# Mutating an antibody Fv against 6008_t:CDS:1

The target is 6008_t:CDS:1, from Glomeromycetes, whose residues carry no prefix here: MTYINEPKGNYYIIADHLRTTIFALADGATFEPKGRGYILRKLVKKATLLSHLLHLNSEHLQKISEKLIEVNASYYQHLKEKEVLIISELKKEIEKNQKFIVRTNQELEKYYTPEIMAEDIFF

The starting Fv, with heavy (H:) and light (L:) chains each numbered sequentially, is the first reference: VH: EVQLVESGGGLVQPGGSLRLSCAASGFDIDDYLIHWVRQAPGKGLEWVAGILALIDLAYYADSVKGRFTISADTSKNTAYLQMNSLRAEDTAVYYCARGSDYGTPGFAYWGQGTLVTVSS VL: DIQMTQSPSSLSASVGDRVTITCRASQFVSSDDLAWYQQKPGKAPKLLIYGASNLQSGVPSRFSGSGSGTDFTLTISSLQPEDFATYYCQQLHRLPLTFGQGTKVEIK

Here is the predicted structure of the unmutated complex.
Amino acid sequence: MTYINEPKGNYYIIADHLRTTIFALADGATFEPKGRGYILRKLVKKATLLSHLLHLNSEHLQKISEKLIEVNASYYQHLKEKEVLIISELKKEIEKNQKFIVRTNQELEKYYTPEIMAEDIFF
Amino acid sequence: EVQLVESGGGLVQPGGSLRLSCAASGFDIDDYLIHWVRQAPGKGLEWVAGILALIDLAYYADSVKGRFTISADTSKNTAYLQMNSLRAEDTAVYYCARGSDYGTPGFAYWGQGTLVTVSS
Amino acid sequence: DIQMTQSPSSLSASVGDRVTITCRASQFVSSDDLAWYQQKPGKAPKLLIYGASNLQSGVPSRFSGSGSGTDFTLTISSLQPEDFATYYCQQLHRLPLTFGQGTKVEIK
């Protein structure tokens, strides 16, 4: 099974993995080569690769992350307090993973029309 | 420490099938692109297929599309090349190679190769 | 598809000679996406240069790469007996990934 043909599911996975990472970073987790930190690195890597399939860049992922913090901050106040740290760490990790992206041919454009906005996923 | 080991090559008749394996050690295949590159006797290198196992994303050369399938089993840290409808021109040494990490392009690690001979 | 054409197809040179191999792409290739390999008979290719000009770890400093756009060059500043091999360029800019046809270097 390939992720190329599941654009709505890919938006959900991106949002889920970013949310999980945001909460972990807020609780003091760090990106590490082993253990729990490695799991977080893998979640961000997967979110970044799937975002490439949807023609989303690092700025789009940053805005999704900011929105995730905003919608959860009323219940989890420390997310907003730590937002600058969380976004900074996410941005660094996302940029590392964008080097990993292999240029794909025009087949991705055939399957993904940007009809679904990130805000549609959160609701 | 990083090692790739191919297996599964052999002699097969035209129209037959073979499955090649690329067993990886020293790294997690989810973290890298894994490629198959072949070399016909006395000829140059030809890229065949690549896979990004983390998101199950596979790519193929036009010469093998529809006949070959690249896959990965992350629990065994192994990539596979299923070759169907084999032809004489598929005769080659098949290498697996590890692609870039974090955008460092180039295949820094290669296996020793496994020979596939397609002949009557 | 991006065709990679190497020149020359083969050459003979003496130990100590400066050897230059060129690789021409049929269309634009980012320098970040150009690699050079050495292959000896019966062995897998060995990465020499990545990103057109970056020396892979463990590769002798007599090897160097240059170029951009469509024209790339591998240089061996002082040929050694162990440099007898076939050399390939590769573009990783666009699928399908493609190699040059190879340049065989023989030592007199």

Every structure and binding effect described here is a computational prediction, not a measurement.

Mutant 1. H:D56R/H:S100K adds two positive side chains. H:D56, in CDR-H2, hydrogen-bonds to the backbone of M1 and rests on Y3, while H:S100, in CDR-H3, grazes F100. As a result of the pair, predicted affinity decreases. The mutant has no reliable modelled pose; the added charge may be unwelcome on a surface rich in lysine and arginine.

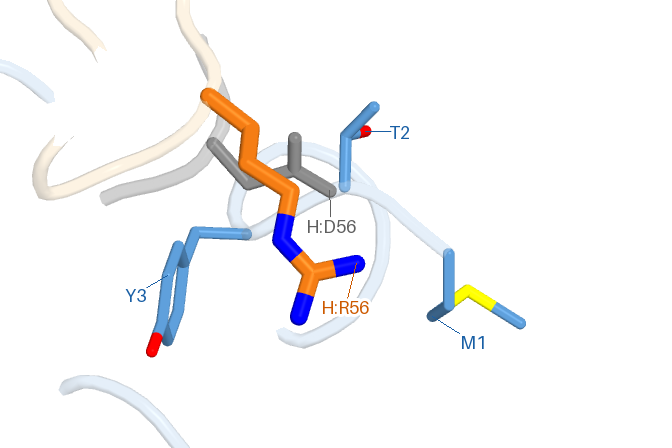
H:D56R near M1, T2 and Y3, with the old side chain gray, the new one orange and target residues blue. Throughout, dashed lines are the polar contacts of just the one model drawn; a bond that most other predictions lack is treated as absent in the text.

Mutant 2. H:D56Y replaces the same aspartate beside M1 and Y3, this time alone. Note that it leaves predicted affinity about as is, and the reference stays. The tyrosine only brushes T2, so the aspartate's hydrogen bond appears dispensable.

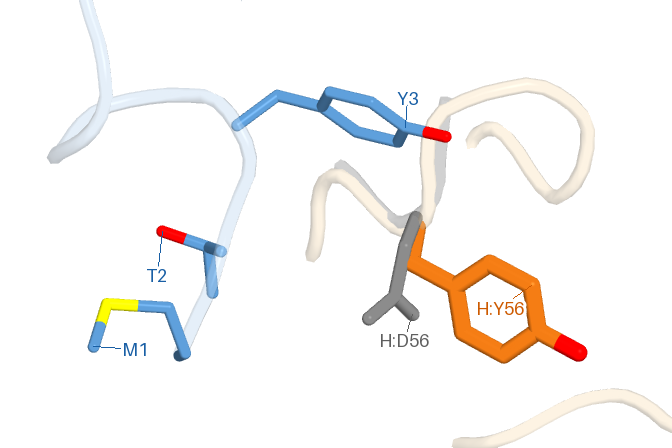
H:D56Y beside target M1, T2 and Y3.

Mutant 3. H:D56L/L:H93W/L:L95H changes that aspartate along with two CDR-L3 residues: L:H93 lies against R103, and L:L95 just reaches R103 and T104. Carrying these mutations, the Fv is predicted to be a weaker binder than the reference. No dependable pose emerges to explain why, though the earlier tolerance at H:56 casts suspicion on the light-chain changes.

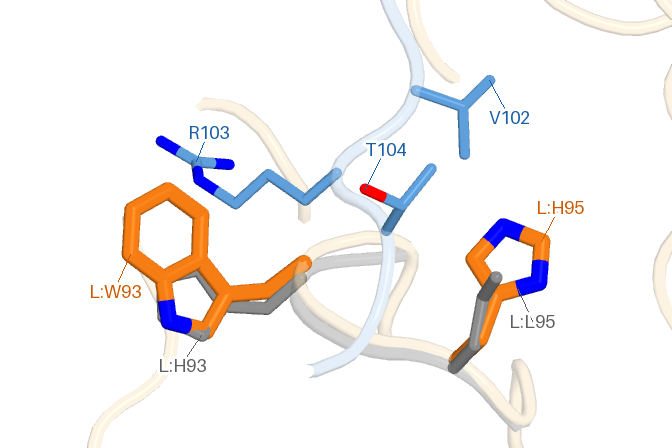
L:L95H and L:H93W laid onto the reference pose, near V102, R103 and T104.

Mutant 4. H:L52P/H:L54F alters two CDR-H2 leucines, H:L52 against L49 and F100, and H:L54 against K45 and K46. The pair makes predicted binding much weaker. The complex cannot be modelled with confidence. Proline may distort the loop, or phenylalanine may crowd the target helix.

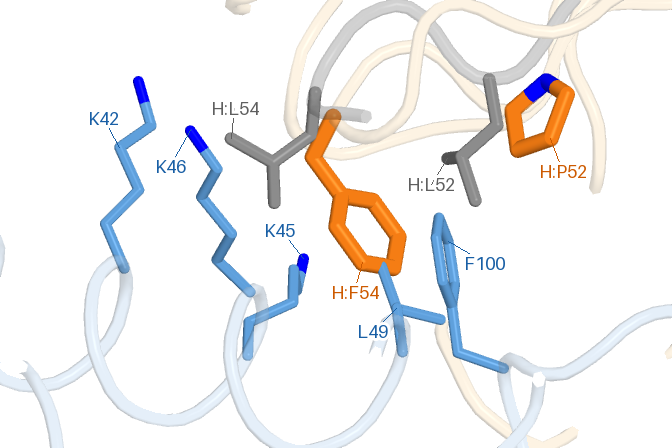
H:L54F and H:L52P laid onto the reference pose, near K45, K46, L49 and F100.

Mutant 5. H:D31T/H:S100T/L:D33T introduces three threonines. In CDR-H1, H:D31 hydrogen-bonds to Y38 and holds K45 through a salt bridge and a backbone hydrogen bond. H:S100 grazes F100, and L:D33, in CDR-L1, pairs with R103. Benchmarked against the reference, the mutant ranks about equally for predicted binding and is not kept. In a shifted pose, H:T31 retains the backbone bond and leans on K42 and K45, while the other threonines find no lasting partner. New packing, including H:D28 on Y38, may offset the lost salt bridges.

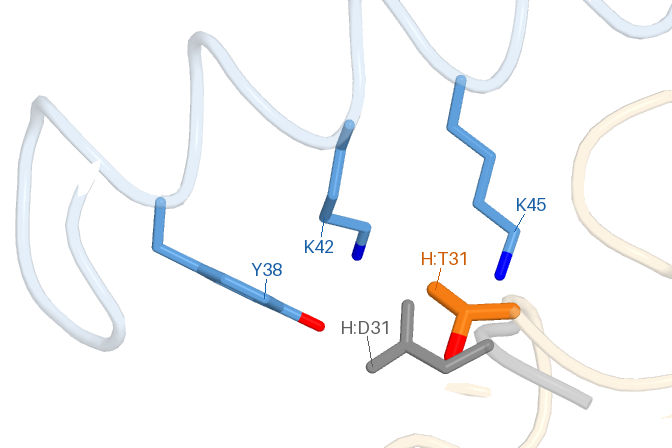
H:D31T with target Y38, K42 and K45.

Mutant 6. H:L33F/H:L57T/H:T104V changes each heavy-chain CDR. H:L33 touches V102, H:L57 touches I4, and H:T104 has no stable contact. As a result of these mutations, predicted affinity increases, and the mutant becomes the reference. The pose shifts, setting H:F33 against E107, L108 and Y111. H:T57 stays on I4, and H:V104 remains unengaged. H:D31 gives up Y38 but gains a salt bridge to K42 and a backbone hydrogen bond to R103. The broad aromatic ring plausibly anchors this arrangement, although its effect is not isolated.

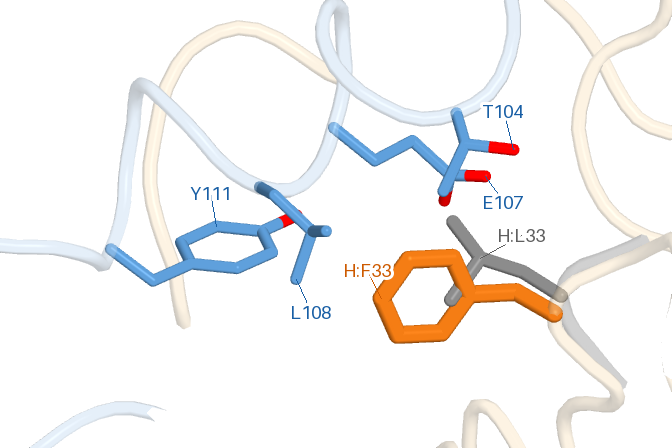
H:L33F near E107, L108 and Y111, with the old binder laid onto the new pose.

Mutant 7. H:Y32F/H:D56N/H:T57L changes residues resting on R103, Y3 and I4, respectively. Note that the combination weakens predicted affinity for the target. All three contacts survive, and H:L57 also reaches M1 and L108, but H:F33 loses L108. The restored leucine may compete with the ring for that surface, so extra contacts need not help.

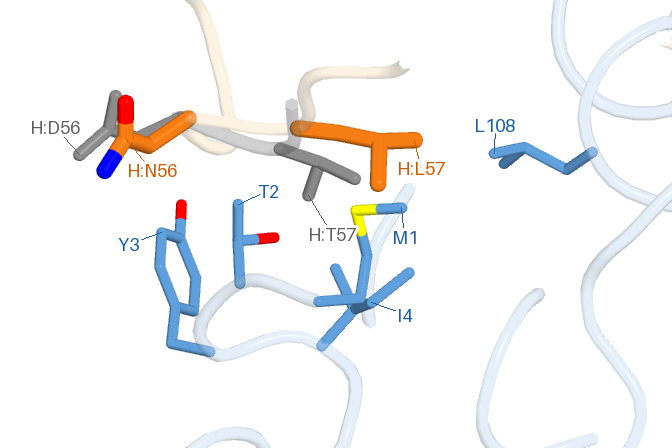
H:T57L and H:D56N with target M1, Y3, I4 and L108.

Mutant 8. H:L54E/H:D56K/L:L92W involves both chains. H:L54 lies on K45, K46 and F100, H:D56 lies on Y3, and L:L92 makes a backbone hydrogen bond to K110. Carrying all three, the Fv is expected to bind far more weakly than the reference. No trustworthy pose results. Glutamate beside lysines looks attractive, but their hydrocarbon stems and F100 may prefer leucine; the other mutations could also be responsible.

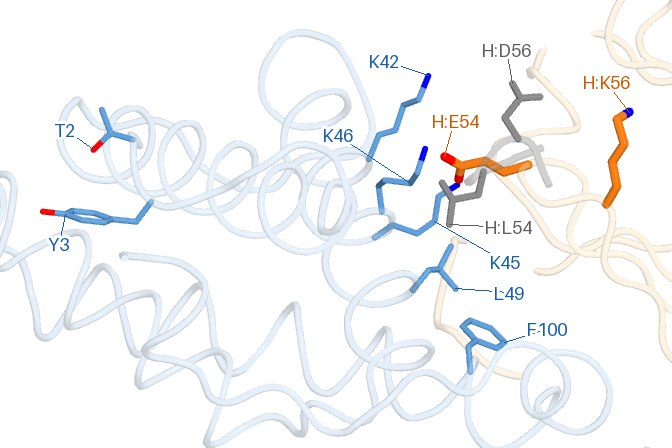
H:L54E and H:D56K with target Y3, K45, K46 and F100.

Mutant 9. H:L54T/H:I55T/H:T57I reworks CDR-H2, where H:L54 covers K45, K46 and F100, H:I55 nestles among Y3, L49, L50 and L108, and H:T57 meets I4. The set makes predicted binding much weaker. The new contacts are uncertain, but small, polar threonines at H:54 and H:55 would probably cover this greasy patch poorly.

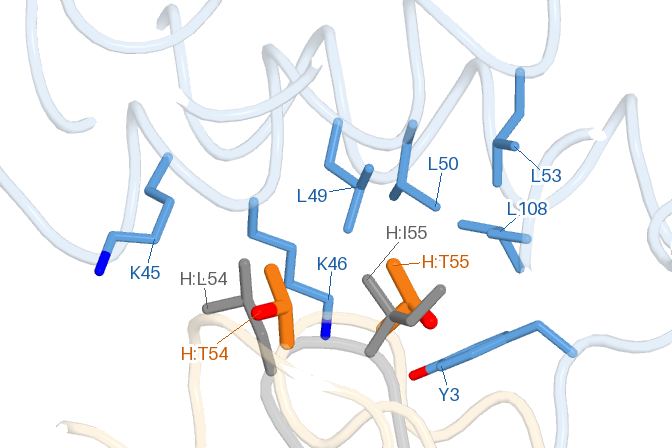
H:I55T and H:L54T with target K45, K46, L49, L50 and L108.

Mutant 10. H:D31Q/L:D33P replaces two acids. H:D31 forms salt bridges with K42 and K45 and a backbone bond to R103, while L:D33 now pairs with K110. Benchmarked against the reference, the mutant ranks far lower for predicted binding. It yields no convincing pose. Threonines are tolerated at both positions in mutant 5, so perhaps the charges matter more in the present pose, or these particular replacements fit badly.

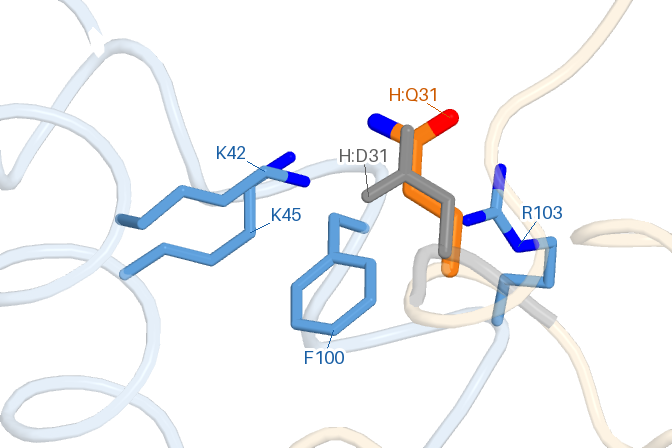
H:D31Q laid onto the reference pose, near K42, K45 and R103.

Mutant 11. H:L52F/H:I55E changes H:L52, now on L108, and H:I55, on Y3, L49, L50 and L108. As a result of the pair, predicted affinity decreases sharply. H:F52 reaches L49 and L108, while H:E55 keeps only L49 and L50, and CDR-H1 loses bonds to Y38, K42 and R103. Burying a carboxylate against leucines is a likely cost, though the larger ring may contribute.

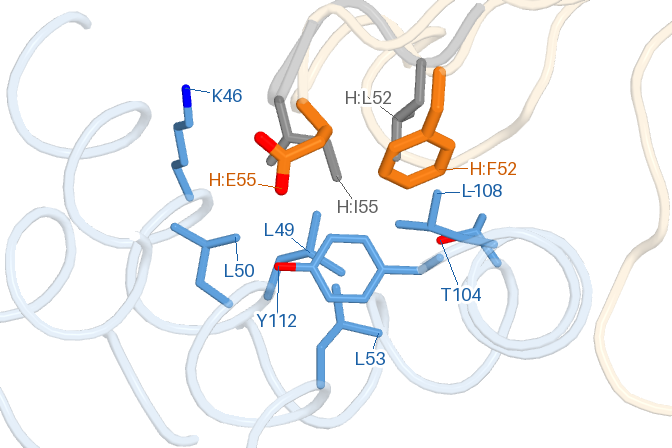
H:I55E and H:L52F with target L49, L50 and L108.

Mutant 12. H:Y59D/L:D33E replaces a CDR-H2 tyrosine lying on M1 and Y111 and lengthens the acid paired with K110. Note that this improves predicted affinity, giving a new reference. H:D59 still touches Y111, and L:E33 keeps the salt bridge. Nearby, H:I55 gains K46 and H:T57 gains Y111. Added negative charge or the glutamate's longer reach may help the Fv settle, but the two cannot be separated.

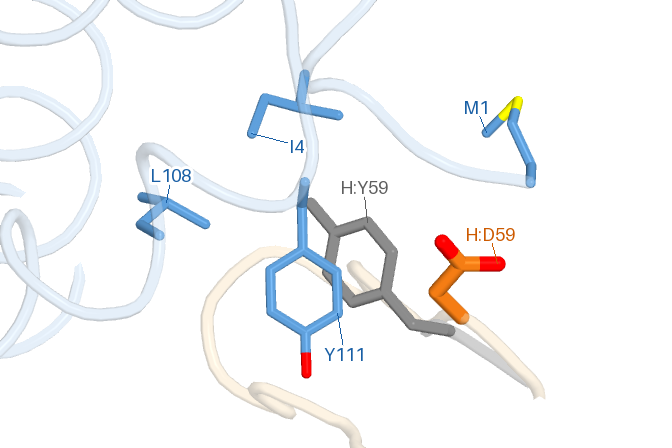
H:Y59D with target M1, I4, L108 and Y111.

Mutant 13. H:Y102D replaces a CDR-H3 tyrosine that lies across K99, V102 and R103. Carrying it, the Fv is predicted to be a stronger binder than the reference and takes its place. The aspartate only skims R103, yet H:P105 now meets Q106, and L:D32 and L:E33 both hydrogen-bond to that glutamine. This single mutation earns the credit, possibly because a small acid suits the basic neighbourhood and lets adjacent loops approach.

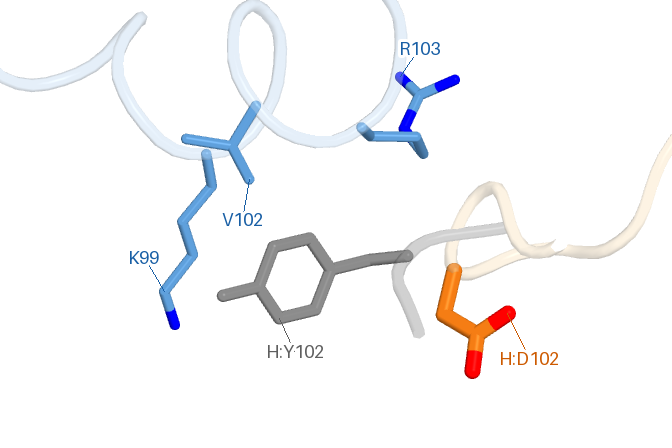
H:Y102D with target K99, V102 and R103.

Mutant 14. H:L52V/H:T57Q changes H:L52, in light contact with L49, T104 and L108, and H:T57, which sits on T2 and I4. The pair makes predicted binding much weaker. With no reliable pose, contacts cannot explain the drop, though either original residue may help shape CDR-H2.

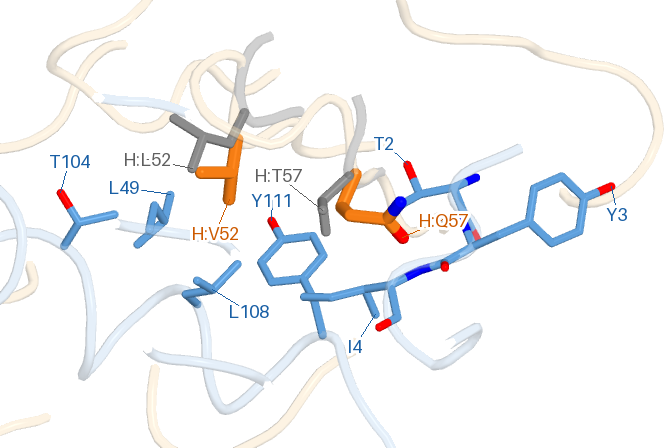
H:T57Q and H:L52V laid onto the reference pose, near T2, I4, L49 and L108.

Mutant 15. H:G103R/L:L95A replaces a CDR-H3 glycine that grazes target R103 and a leucine resting on K110 and Y111. Benchmarked against the reference, the mutant ranks far lower for predicted binding. The pose moves, the new arginine finds no steady partner, and L:A95 scarcely reaches K110. Hydrogen bonds from H:H35 to E107 and from L:D32 to Q106 disappear. Lost leucine packing and a bulky cation in place of glycine are both plausible causes.

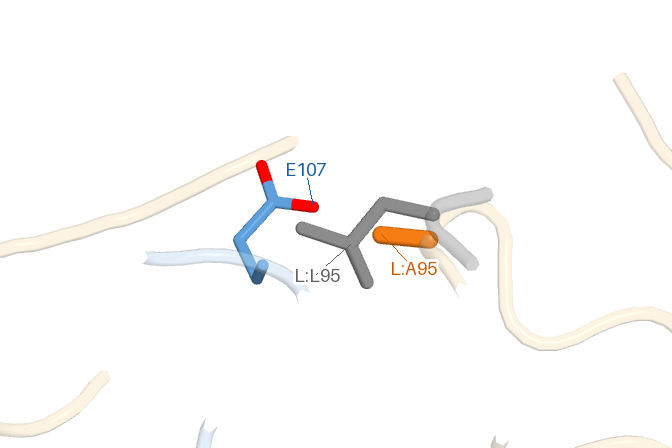
L:L95A and target E107, with the old binder laid onto the new pose.

Mutant 16. H:F33L/H:G50F reverts the ring on E107, L108 and Y111 and enlarges a CDR-H2 glycine that just touches Y111. As a result of the exchange, predicted affinity decreases greatly. H:L33 keeps only E107. H:F50 contacts L108 while H:I55 loses it, and the bond from H:H35 to E107 breaks. A ring at H:50 seems to crowd its neighbours without substituting for one at H:33.

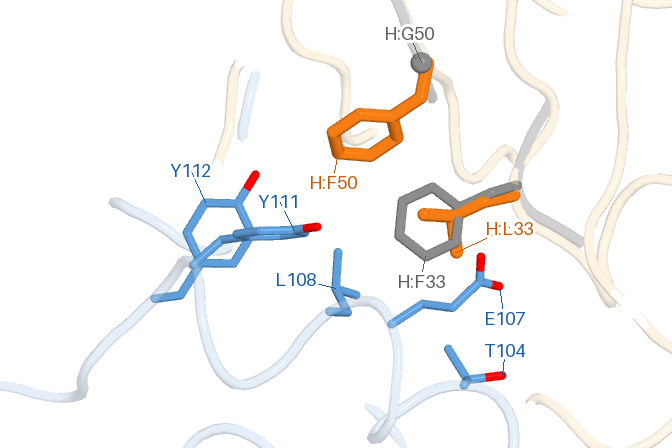
H:F33L and H:G50F with target E107, L108 and Y111.

Mutant 17. H:D30W/H:G50R/H:P105K installs three large side chains. H:D30 and H:G50 lightly touch K42 and Y111, respectively, and H:P105 rests on Q106. Carrying these, the Fv is expected to be a far weaker binder than the reference. Each newcomer finds a partner: H:W30 lies on K42 and K45, H:R50 pairs with E107, and H:K105 bonds to the Q106 backbone. However, H:D28 and H:D31 lose their salt bridges to K42, and H:F33 leaves Y111. The displaced interactions are probably worth more than the new ones.

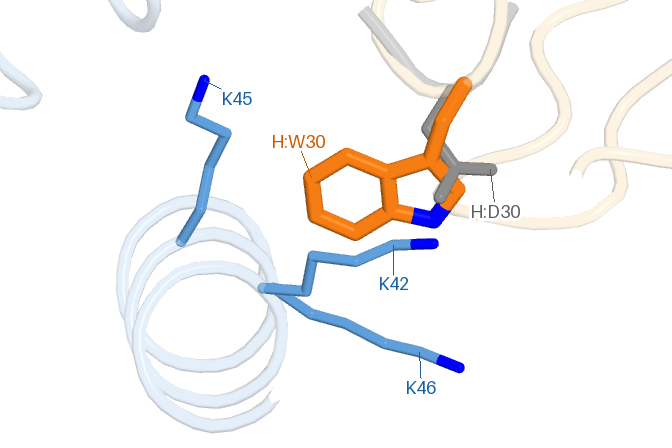
H:D30W with target K42, K45 and K46.

The best design overall is mutant 13, which accumulates H:L33F/H:L57T/H:Y59D/H:Y102D/H:T104V/L:D33E. Its interface is confidently modelled, and it is predicted to bind far better than the start: VH: EVQLVESGGGLVQPGGSLRLSCAASGFDIDDYFIHWVRQAPGKGLEWVAGILALIDTADYADSVKGRFTISADTSKNTAYLQMNSLRAEDTAVYYCARGSDDGVPGFAYWGQGTLVTVSS VL: DIQMTQSPSSLSASVGDRVTITCRASQFVSSDELAWYQQKPGKAPKLLIYGASNLQSGVPSRFSGSGSGTDFTLTISSLQPEDFATYYCQQLHRLPLTFGQGTKVEIK

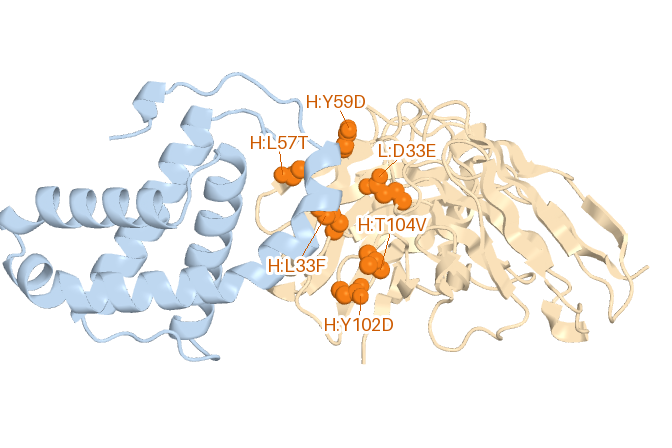
The final complex, with the target pale blue, the binder pale orange and side chains that differ from the start as orange spheres.

Against this target, the predictions favor a hydrophobic centre bordered by acids. The centre calls for an aromatic ring at H:33 against E107, L108 and Y111, leucine at H:54 over K45, K46 and F100, and isoleucine at H:55 among L49, L50 and L108. Threonine at H:57 covers T2 and I4, and leucine at L:95 covers K110 and Y111.

Around that centre, H:D28 pairs with K42, H:D31 with K42 and K45, and L:E33 with K110. H:H35 hydrogen-bonds to E107, while L:D32, L:E33 and H:P105 gather around Q106. At H:102, aspartate is favored over tyrosine despite touching less of the target, and aspartate is also accommodated at H:59.

The predictions argue against polar replacements at H:54 and H:55, bulk at H:50, exchanging the leucine at H:52, and added positive charge. These cautions all come from mutants with several changes, so they describe unfavorable combinations more firmly than they judge any single residue.